Client: The target is a bacterial DUF59 domain-containing protein: MVETAEFNEQDVLEKLKGIIDPELEVNIVDLGLVYKINLNGNGGIALDMTLTAKGCPISNVIKYEVEEALKSIPGVNDVTVNFVWEPEWNPSMIKSDALKRLKTH

The starting nanobody, numbered sequentially, is: QVQLVESGGGLVQAGGSLRLACIASGRIRRSYLMAWFRQAPGKEREFVAAINWSGTKTYYGESVKGRFTISRDNAKNTVYLQMNRLKPEDTAVYFCAAFNLILAMLSPFDGAFFWGQGTQVTVSS

The two are predicted to dock like this:
Amino acid sequence: MVETAEFNEQDVLEKLKGIIDPELEVNIVDLGLVYKINLNGNGGIALDMTLTAKGCPISNVIKYEVEEALKSIPGVNDVTVNFVWEPEWNPSMIKSDALKRLKTH
Amino acid sequence: QVQLVESGGGLVQAGGSLRLACIASGRIRRSYLMAWFRQAPGKEREFVAAINWSGTKTYYGESVKGRFTISRDNAKNTVYLQMNRLKPEDTAVYFCAAFNLILAMLSPFDGAFFWGQGTQVTVSS
Repeated sequence: MVETAEFNEQDVLEKLKGIIDPELEVNIVDLGLVYKINLNGNGGIALDMTLTAKGCPISNVIKYEVEEALKSIPGVNDVTVNFVWEPEWNPSMIKSDALKRLKTH
Repeated sequence: QVQLVESGGGLVQAGGSLRLACIASGRIRRSYLMAWFRQAPGKEREFVAAINWSGTKTYYGESVKGRFTISRDNAKNTVYLQMNRLKPEDTAVYFCAAFNLILAMLSPFDGAFFWGQGTQVTVSS
């Protein structure tokens, strides 16, 4: 039996786009860091995301920011953030608009 | 040029308290977080705490949550780490850092981190 969620994948993406540097005007979605969004239909979100290197010294700050953003979506009751390393991130994954903003800063 | 200078390290008995200070000079953008990291011999550098420019968001590593408090005084360009209930496991060189959250995710970009030279904290049993 599928339970209807109060949110969909687009709601998740919009919240993740709110994880942004306001001076650089780039967010983690446009940087190609979000790989997979899984919704279980019962208010659970499993997010696969990457970083450019294993052992990032601020990975727990990143995880906290993502979890808080997603928990703010009405109907969300469980958030799992998985750091994954395949495929390996590379700069071609940056959306062209975000790349332009990075270059002008 | 940004320079970060730590002070306040030293030798303290287990259960004691110590307050570190980090004075920043040069221009740090308001989008940067100020942070403390630590590194014990033979171990990787470990995140301890961070604070945003306005002081409205703070972040703590799990091993220090509830014992350490980060704060800042923007008039003095200073960030503090109040360390209470210290344990021998807290023994490390403590580094002040400033970092941009987004650029740090991309580590190959210039300007992601500025580091201080570190201050030694030794907690004796």

Consultant: All structures and binding effects here are predictions, and none of these binders has been made or tested.

Client: What happens if the binder's Met105 goes to His and Phe113 to Lys?

Consultant: That brings a large predicted loss, with no reliable binding arrangement. In the starting CDR3 loop, Met105 nestles among the target's Ile28, Leu33, Leu51 and Ile62 and hydrogen-bonds through backbone to Thr52, while Phe113 covers target Pro57 and Ile58. Polar replacements probably suit these greasy surfaces poorly.

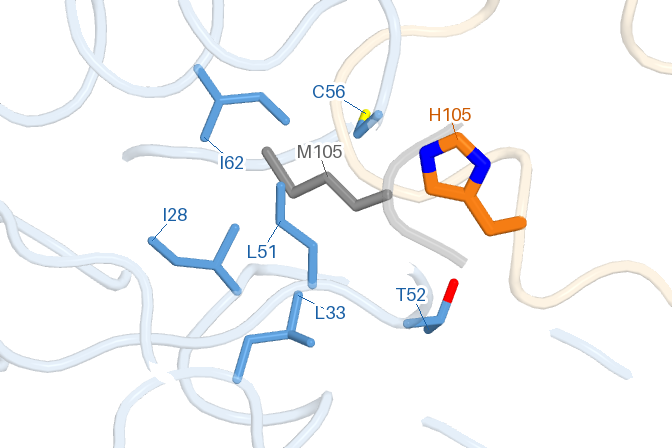
Met105 to His, overlaid on the earlier pose near target Ile28, Leu33, Leu51 and Ile62, with the old side chain gray, the new orange and target residues blue. These views use one predicted model apiece and draw its polar contacts as dashes; the text goes by what most predictions agree on, which may be fewer bonds.

Client: And Ser31 to Tyr with Leu33 to Arg, in CDR1?

Consultant: Predicted binding is improved, making this the best design so far. Ser31 only grazes the target, whereas Tyr lies against its Asp21, Pro22 and Glu23, hydrogen-bonding to Glu23. Arg33 turns an idle position into a salt bridge with target Glu65, though binder Lys57 loses its own bridge there. Either change could be responsible.

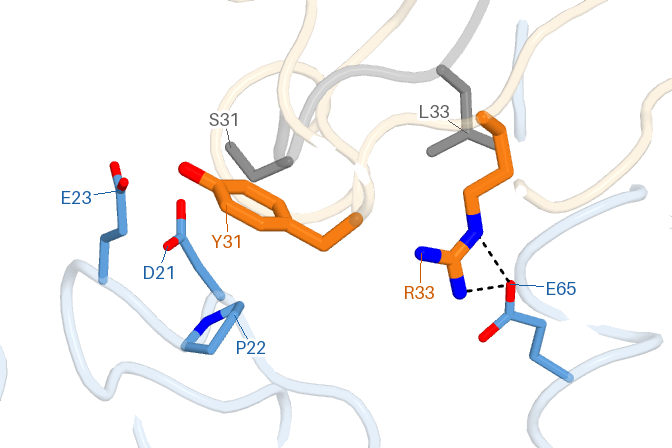
Ser31 to Tyr and Leu33 to Arg, with target Asp21, Pro22, Glu23 and Glu65.

Client: From there, Arg33 to Ile and Phe99 to Tyr?

Consultant: Predicted binding is greatly reduced, and the placement becomes uncertain. Ile cannot pair with target Glu65, and Tyr brings a hydroxyl to where Phe99 meets the target's nonpolar Ile58 and Val61, perhaps without a partner.

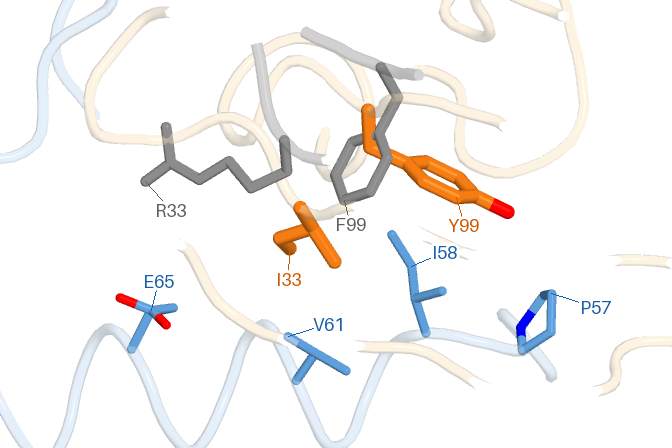
Phe99 to Tyr and Arg33 to Ile, with target Ile58, Val61 and Glu65.

Client: What about Leu101 to Ala with Phe113 to Ser?

Consultant: The predicted loss is large, leaving no dependable pose. Leu101 only brushes target residues such as Ile58, Val61 and Ile62, but Phe113 rests on Pro57 and Ile58. Shrinking both probably leaves hydrophobic surface uncovered.

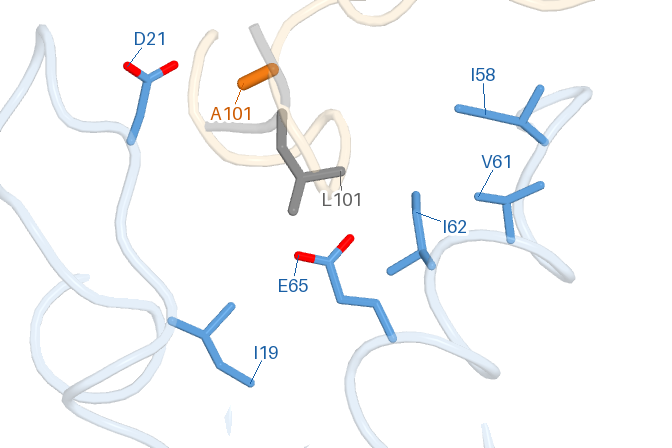
Leu101 to Ala, near target Ile58, Val61 and Ile62.

Client: Ala50 to Leu and Leu106 to Met?

Consultant: This mutant also shows a large predicted loss. Leu50 meets target Val61 more fully than Ala does. Met106 keeps target Leu31 but trades Leu102 for Thr52 and Trp89. These contacts don't explain the drop.

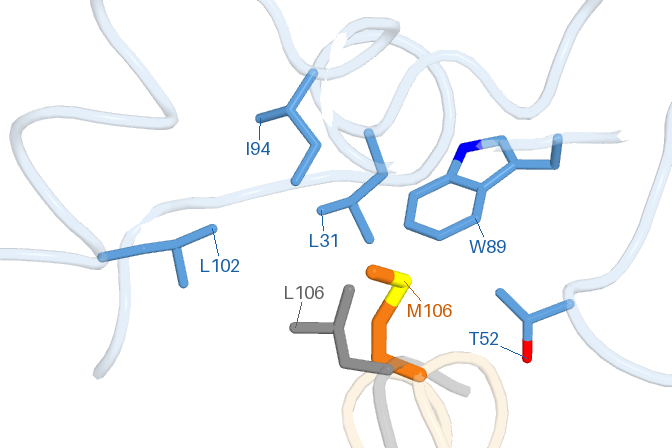
Leu106 to Met, with target Leu31, Thr52, Trp89 and Leu102.

Client: Suppose Arg33 returns to Leu and Ile102 goes to Phe.

Consultant: Predicted binding is sharply reduced, with no clear docking position. The bridge to target Glu65 is forfeited, and a rigid ring may not fit where Ile102 tucks against target Ile20, Asp21, Asn27 and Leu31.

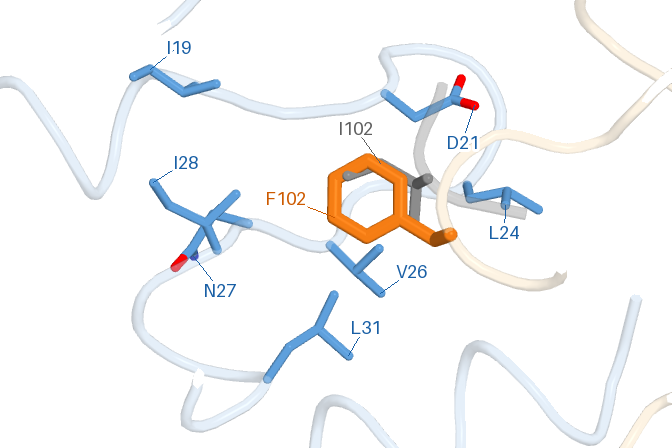
Ile102 to Phe, among target Asp21, Asn27 and Leu31.

Client: And Arg33 to Leu with Phe99 to Val?

Consultant: Again there is a large predicted loss and no trustworthy pose. Besides the missing charge opposite target Glu65, Val may be too short to replace the ring on Ile58 and Val61. The starting binder docks with Leu33, so that change is probably not the whole story.

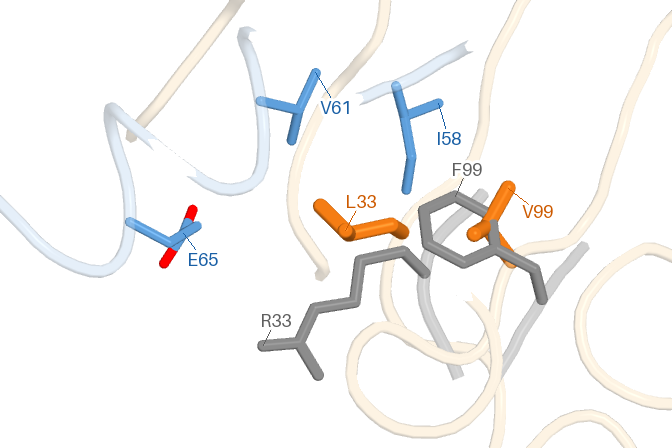
Arg33 to Leu and Phe99 to Val, with target Ile58, Val61 and Glu65.

Client: How about Tyr31 to Lys and Met105 to Tyr?

Consultant: Predicted binding is much reduced, and the complex is poorly defined. Lys gives up the ring lying along target Asp21, Pro22 and Glu23. The hollow lined by target Ile28, Leu33 and Ile62 may accept flexible Met more readily than either ring, His or Tyr.

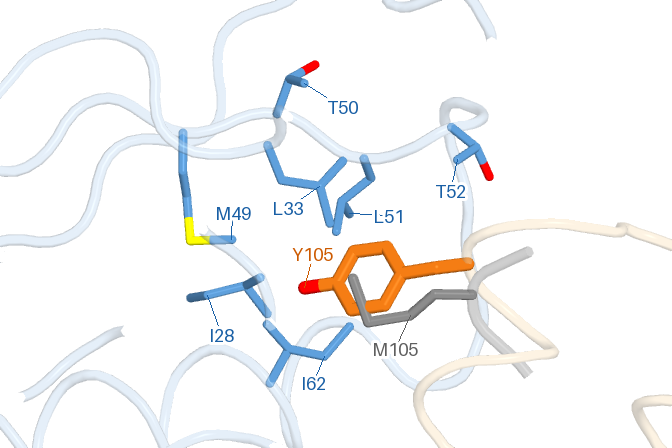
Met105 to Tyr, near target Ile28, Leu33, Thr52 and Ile62.

Client: Phe99 to Leu and Leu106 to Ile?

Consultant: Those conservative changes give a clear predicted loss. Leu99 keeps target Ile58 but lets go of Val61. Ile106 holds target Leu31 and picks up Leu33, Thr52 and Trp89, but leaves Leu102, as Met does. Shape seems to matter as well as greasiness.

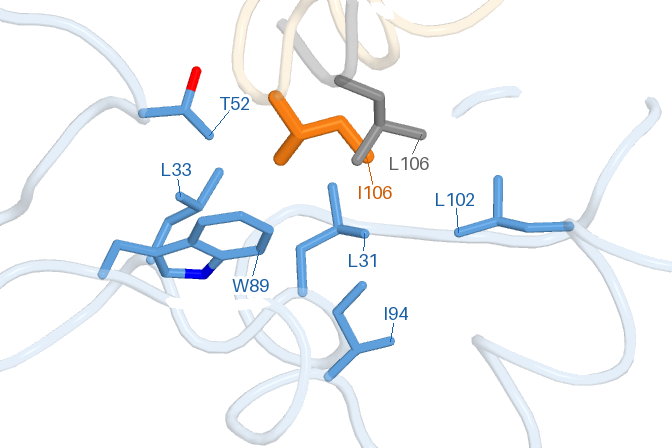
Leu106 to Ile, with target Leu31, Leu33, Thr52, Trp89 and Leu102.

Client: What of Tyr31 to Gly with Ile102 to Phe?

Consultant: A large predicted loss follows, without a convincing pose. Gly has no side chain to offer target Pro22 or Glu23, and Phe may again crowd the site by Ile20 and Asn27. Both Phe102 mutants fare badly, but each carries a second change.

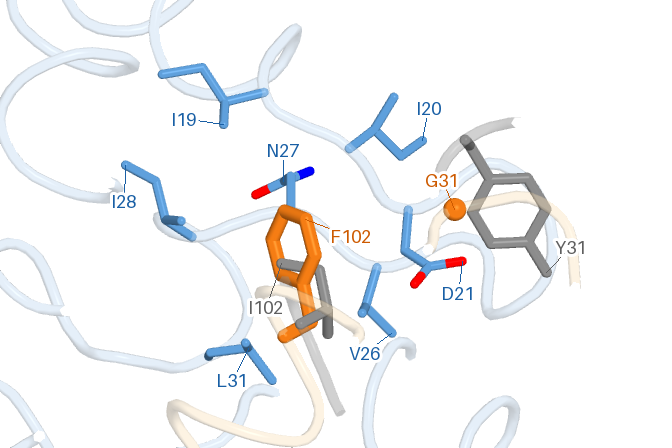
Ile102 to Phe and Tyr31 to Gly, with target Ile20, Asp21, Asn27 and Leu31.

Client: Tyr59 to Phe, in CDR2, with Phe99 to Thr?

Consultant: Predicted binding is reduced. Phe59 stays on target Val61 and Tyr64, exchanging Glu65 for Asn60. Thr99 loses Val61 and hardly reaches Ile58, which looks the likelier cost.

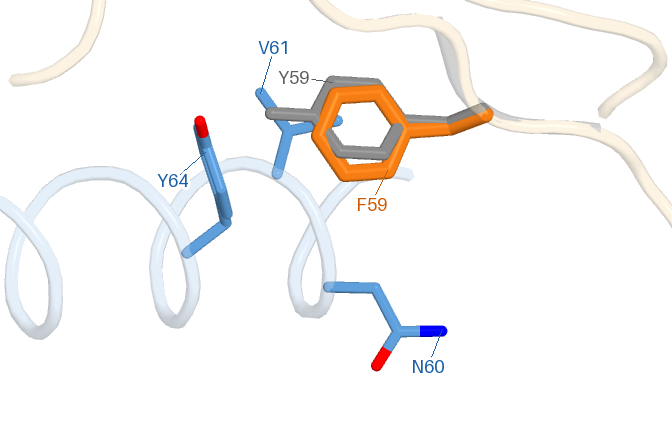
Tyr59 to Phe, with the old binder overlaid on the new pose, beside target Asn60, Val61 and Tyr64.

Client: Leu101 to Phe and Leu106 to Met?

Consultant: The predicted loss is large, and no pose stands out. Phe may be too bulky for the space Leu101 occupies near target Val61 and Ile62. Met106, replacing the Leu that contacts target Leu31 and Leu102, also appears in an earlier loss, so the blame stays open.

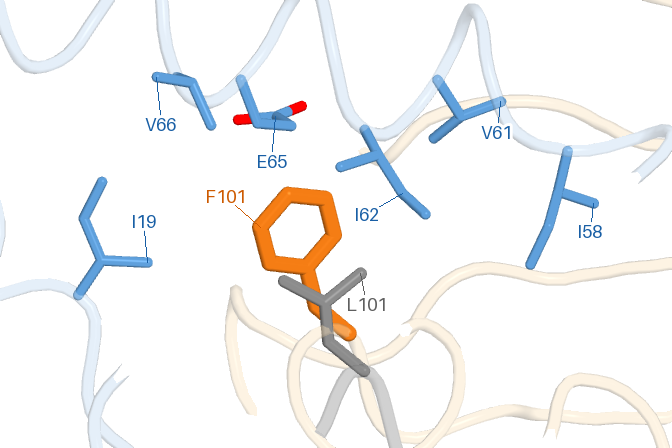
Leu101 to Phe, near target Ile58, Val61 and Ile62.

Client: What do Leu103 to Arg and Phe113 to Trp do?

Consultant: They give a predicted gain, and this mutant becomes the best design so far. Leu103 just skims target Leu24, whereas Arg lies against it and forms salt bridges with Asp21 and Glu23. Trp113 keeps a ring on target Ile58, and binder Phe109 newly reaches target Leu24 and Leu102. Complementing the acidic loop is a plausible reason, though neither change is isolated.

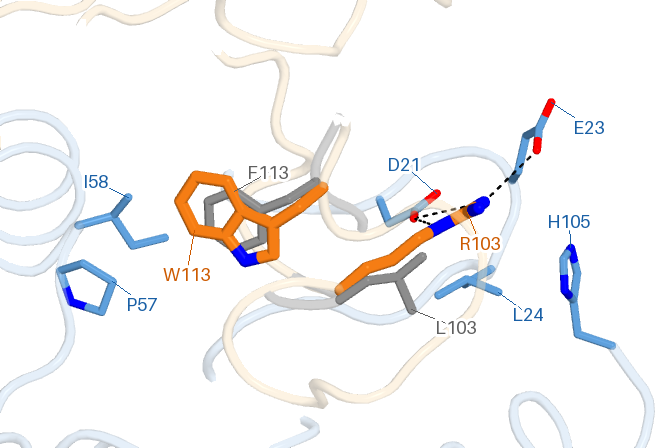
Leu103 to Arg and Phe113 to Trp, with target Asp21, Glu23, Leu24 and Ile58.

Client: Building on that, Tyr59 to Gly and Asn100 to Trp?

Consultant: Predicted binding is heavily reduced. Gly59 abandons the packing on target Val61, Tyr64 and Glu65, along with a hydrogen bond to Glu65. Trp100 leans on target Glu23 but loses Asn's hydrogen bond to Asp21. Either sacrifice could matter.

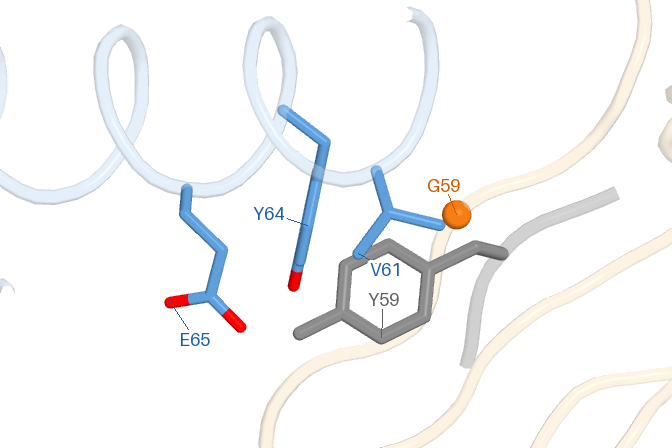
Tyr59 to Gly, facing target Val61, Tyr64 and Glu65.

Client: And Phe99 to Val with Leu101 to Asn?

Consultant: That means a large predicted loss and an uncertain placement. Phe99 covers target Ile58 and Val61, and in the best design so far Leu101 sits on Val61 and Ile62. A smaller residue and a polar one probably weaken that shared hydrophobic patch.

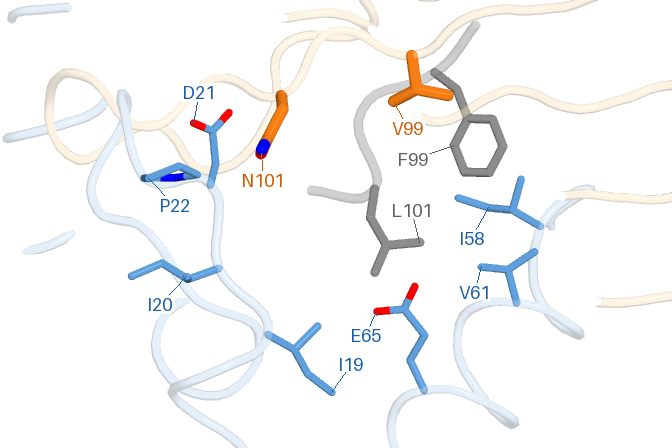
Leu101 to Asn and Phe99 to Val, overlaid on the earlier pose near target Ile58, Val61 and Glu65.

Client: Tyr31 to Thr and Tyr59 to Val?

Consultant: Predicted binding is improved, so both changes carry forward. Thr31 keeps target Pro22 but releases Glu23, which binder Arg29 now lies against. Val59 loses target Glu65 but, unlike Gly, still covers Val61 and Tyr64, and it adds Asn60. Binder Lys57 gains contact with Tyr64, and Leu101 with Ile58. Neither tyrosine's hydrogen bond seems essential, and smaller side chains may let their neighbors settle closer.

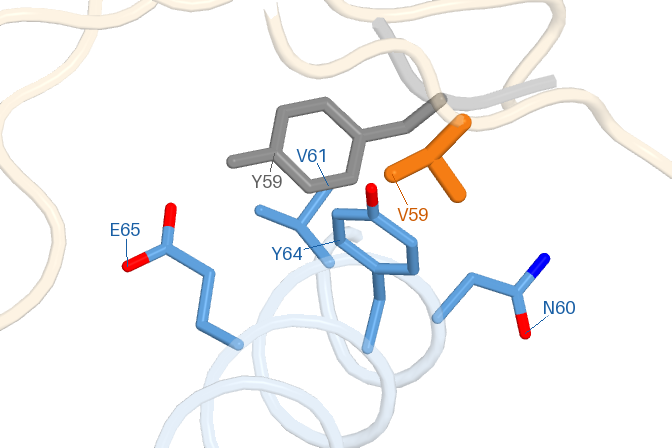
Tyr59 to Val, with target Asn60, Val61, Tyr64 and Glu65.

Client: Then Arg29 to Thr and Trp113 to Leu?

Consultant: The result is a large predicted loss. Thr29 cannot keep the salt bridge to target Glu23 and scarcely reaches it. Leu113 still contacts target Pro57 and Ile58, though binder Leu101 slips off Ile58 and Val61. The lost charge is a natural suspect, but the missing ring may count too.

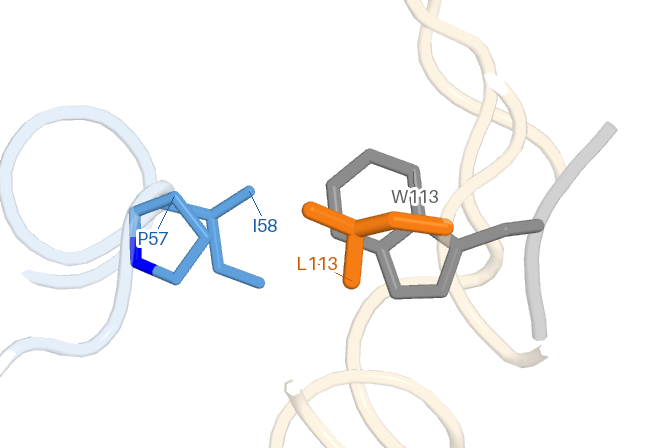
Trp113 to Leu, against target Pro57 and Ile58.

Client: What about Asn100 to Leu with Leu106 to Gly?

Consultant: Predicted binding is strongly reduced, with no credible pose. Leu cannot reproduce Asn100's hydrogen bond to target Asp21. Gly removes the side chain covering target Leu31 and Leu102 and may loosen CDR3.

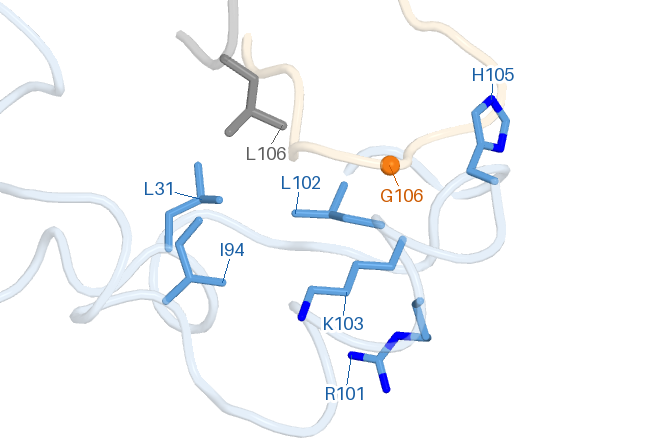
Leu106 to Gly, overlaid on the earlier pose near target Leu31 and Leu102.

Client: Which design is best overall?

Consultant: The one carrying Thr31, Arg33, Val59, Arg103 and Trp113, a large predicted gain over the start with a confidently modelled interface: QVQLVESGGGLVQAGGSLRLACIASGRIRRTYRMAWFRQAPGKEREFVAAINWSGTKTVYGESVKGRFTISRDNAKNTVYLQMNRLKPEDTAVYFCAAFNLIRAMLSPFDGAWFWGQGTQVTVSS

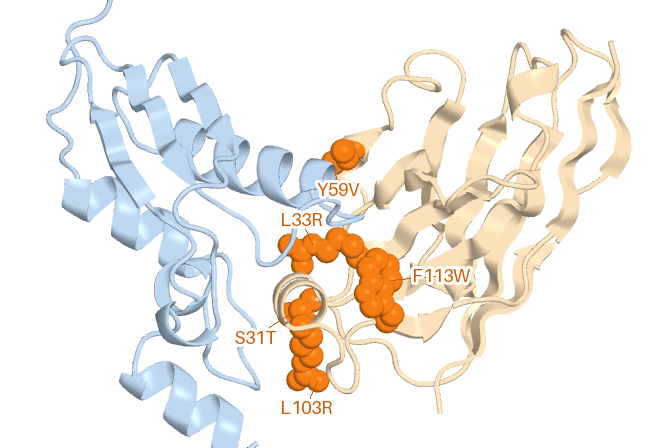
The whole final complex, target pale blue and binder pale orange, with side chains that differ from the start as orange spheres.

Client: So what does this target want from a binder?

Consultant: The predictions favor a hydrophobic center flanked by positive charges. Around the target's Pro57, Ile58, Val61 and Ile62, they favor the binder's Phe99, Leu101 and an aromatic residue at 113, with framework Phe37 and Phe47 alongside. Binder Ile102, Met105 and Leu106 fit the neighboring surface around target Ile28, Leu31, Leu33 and Leu102.

On the acidic flanks, they favor binder Arg29 and Arg103 at target Glu23, Arg103 and Asn100 at Asp21, and Arg33 at Glu65. Compact Thr31 and Val59 suffice against target Pro22 and Tyr64, respectively.

They disfavor removing those arginines, cutting contact residues back to Gly, putting polar groups in the center, and adding rings at binder positions 101, 102 or 105. Even similar replacements for Phe99 and Leu106 accompany predicted losses. Because the changes come in pairs, each single-position preference remains an inference.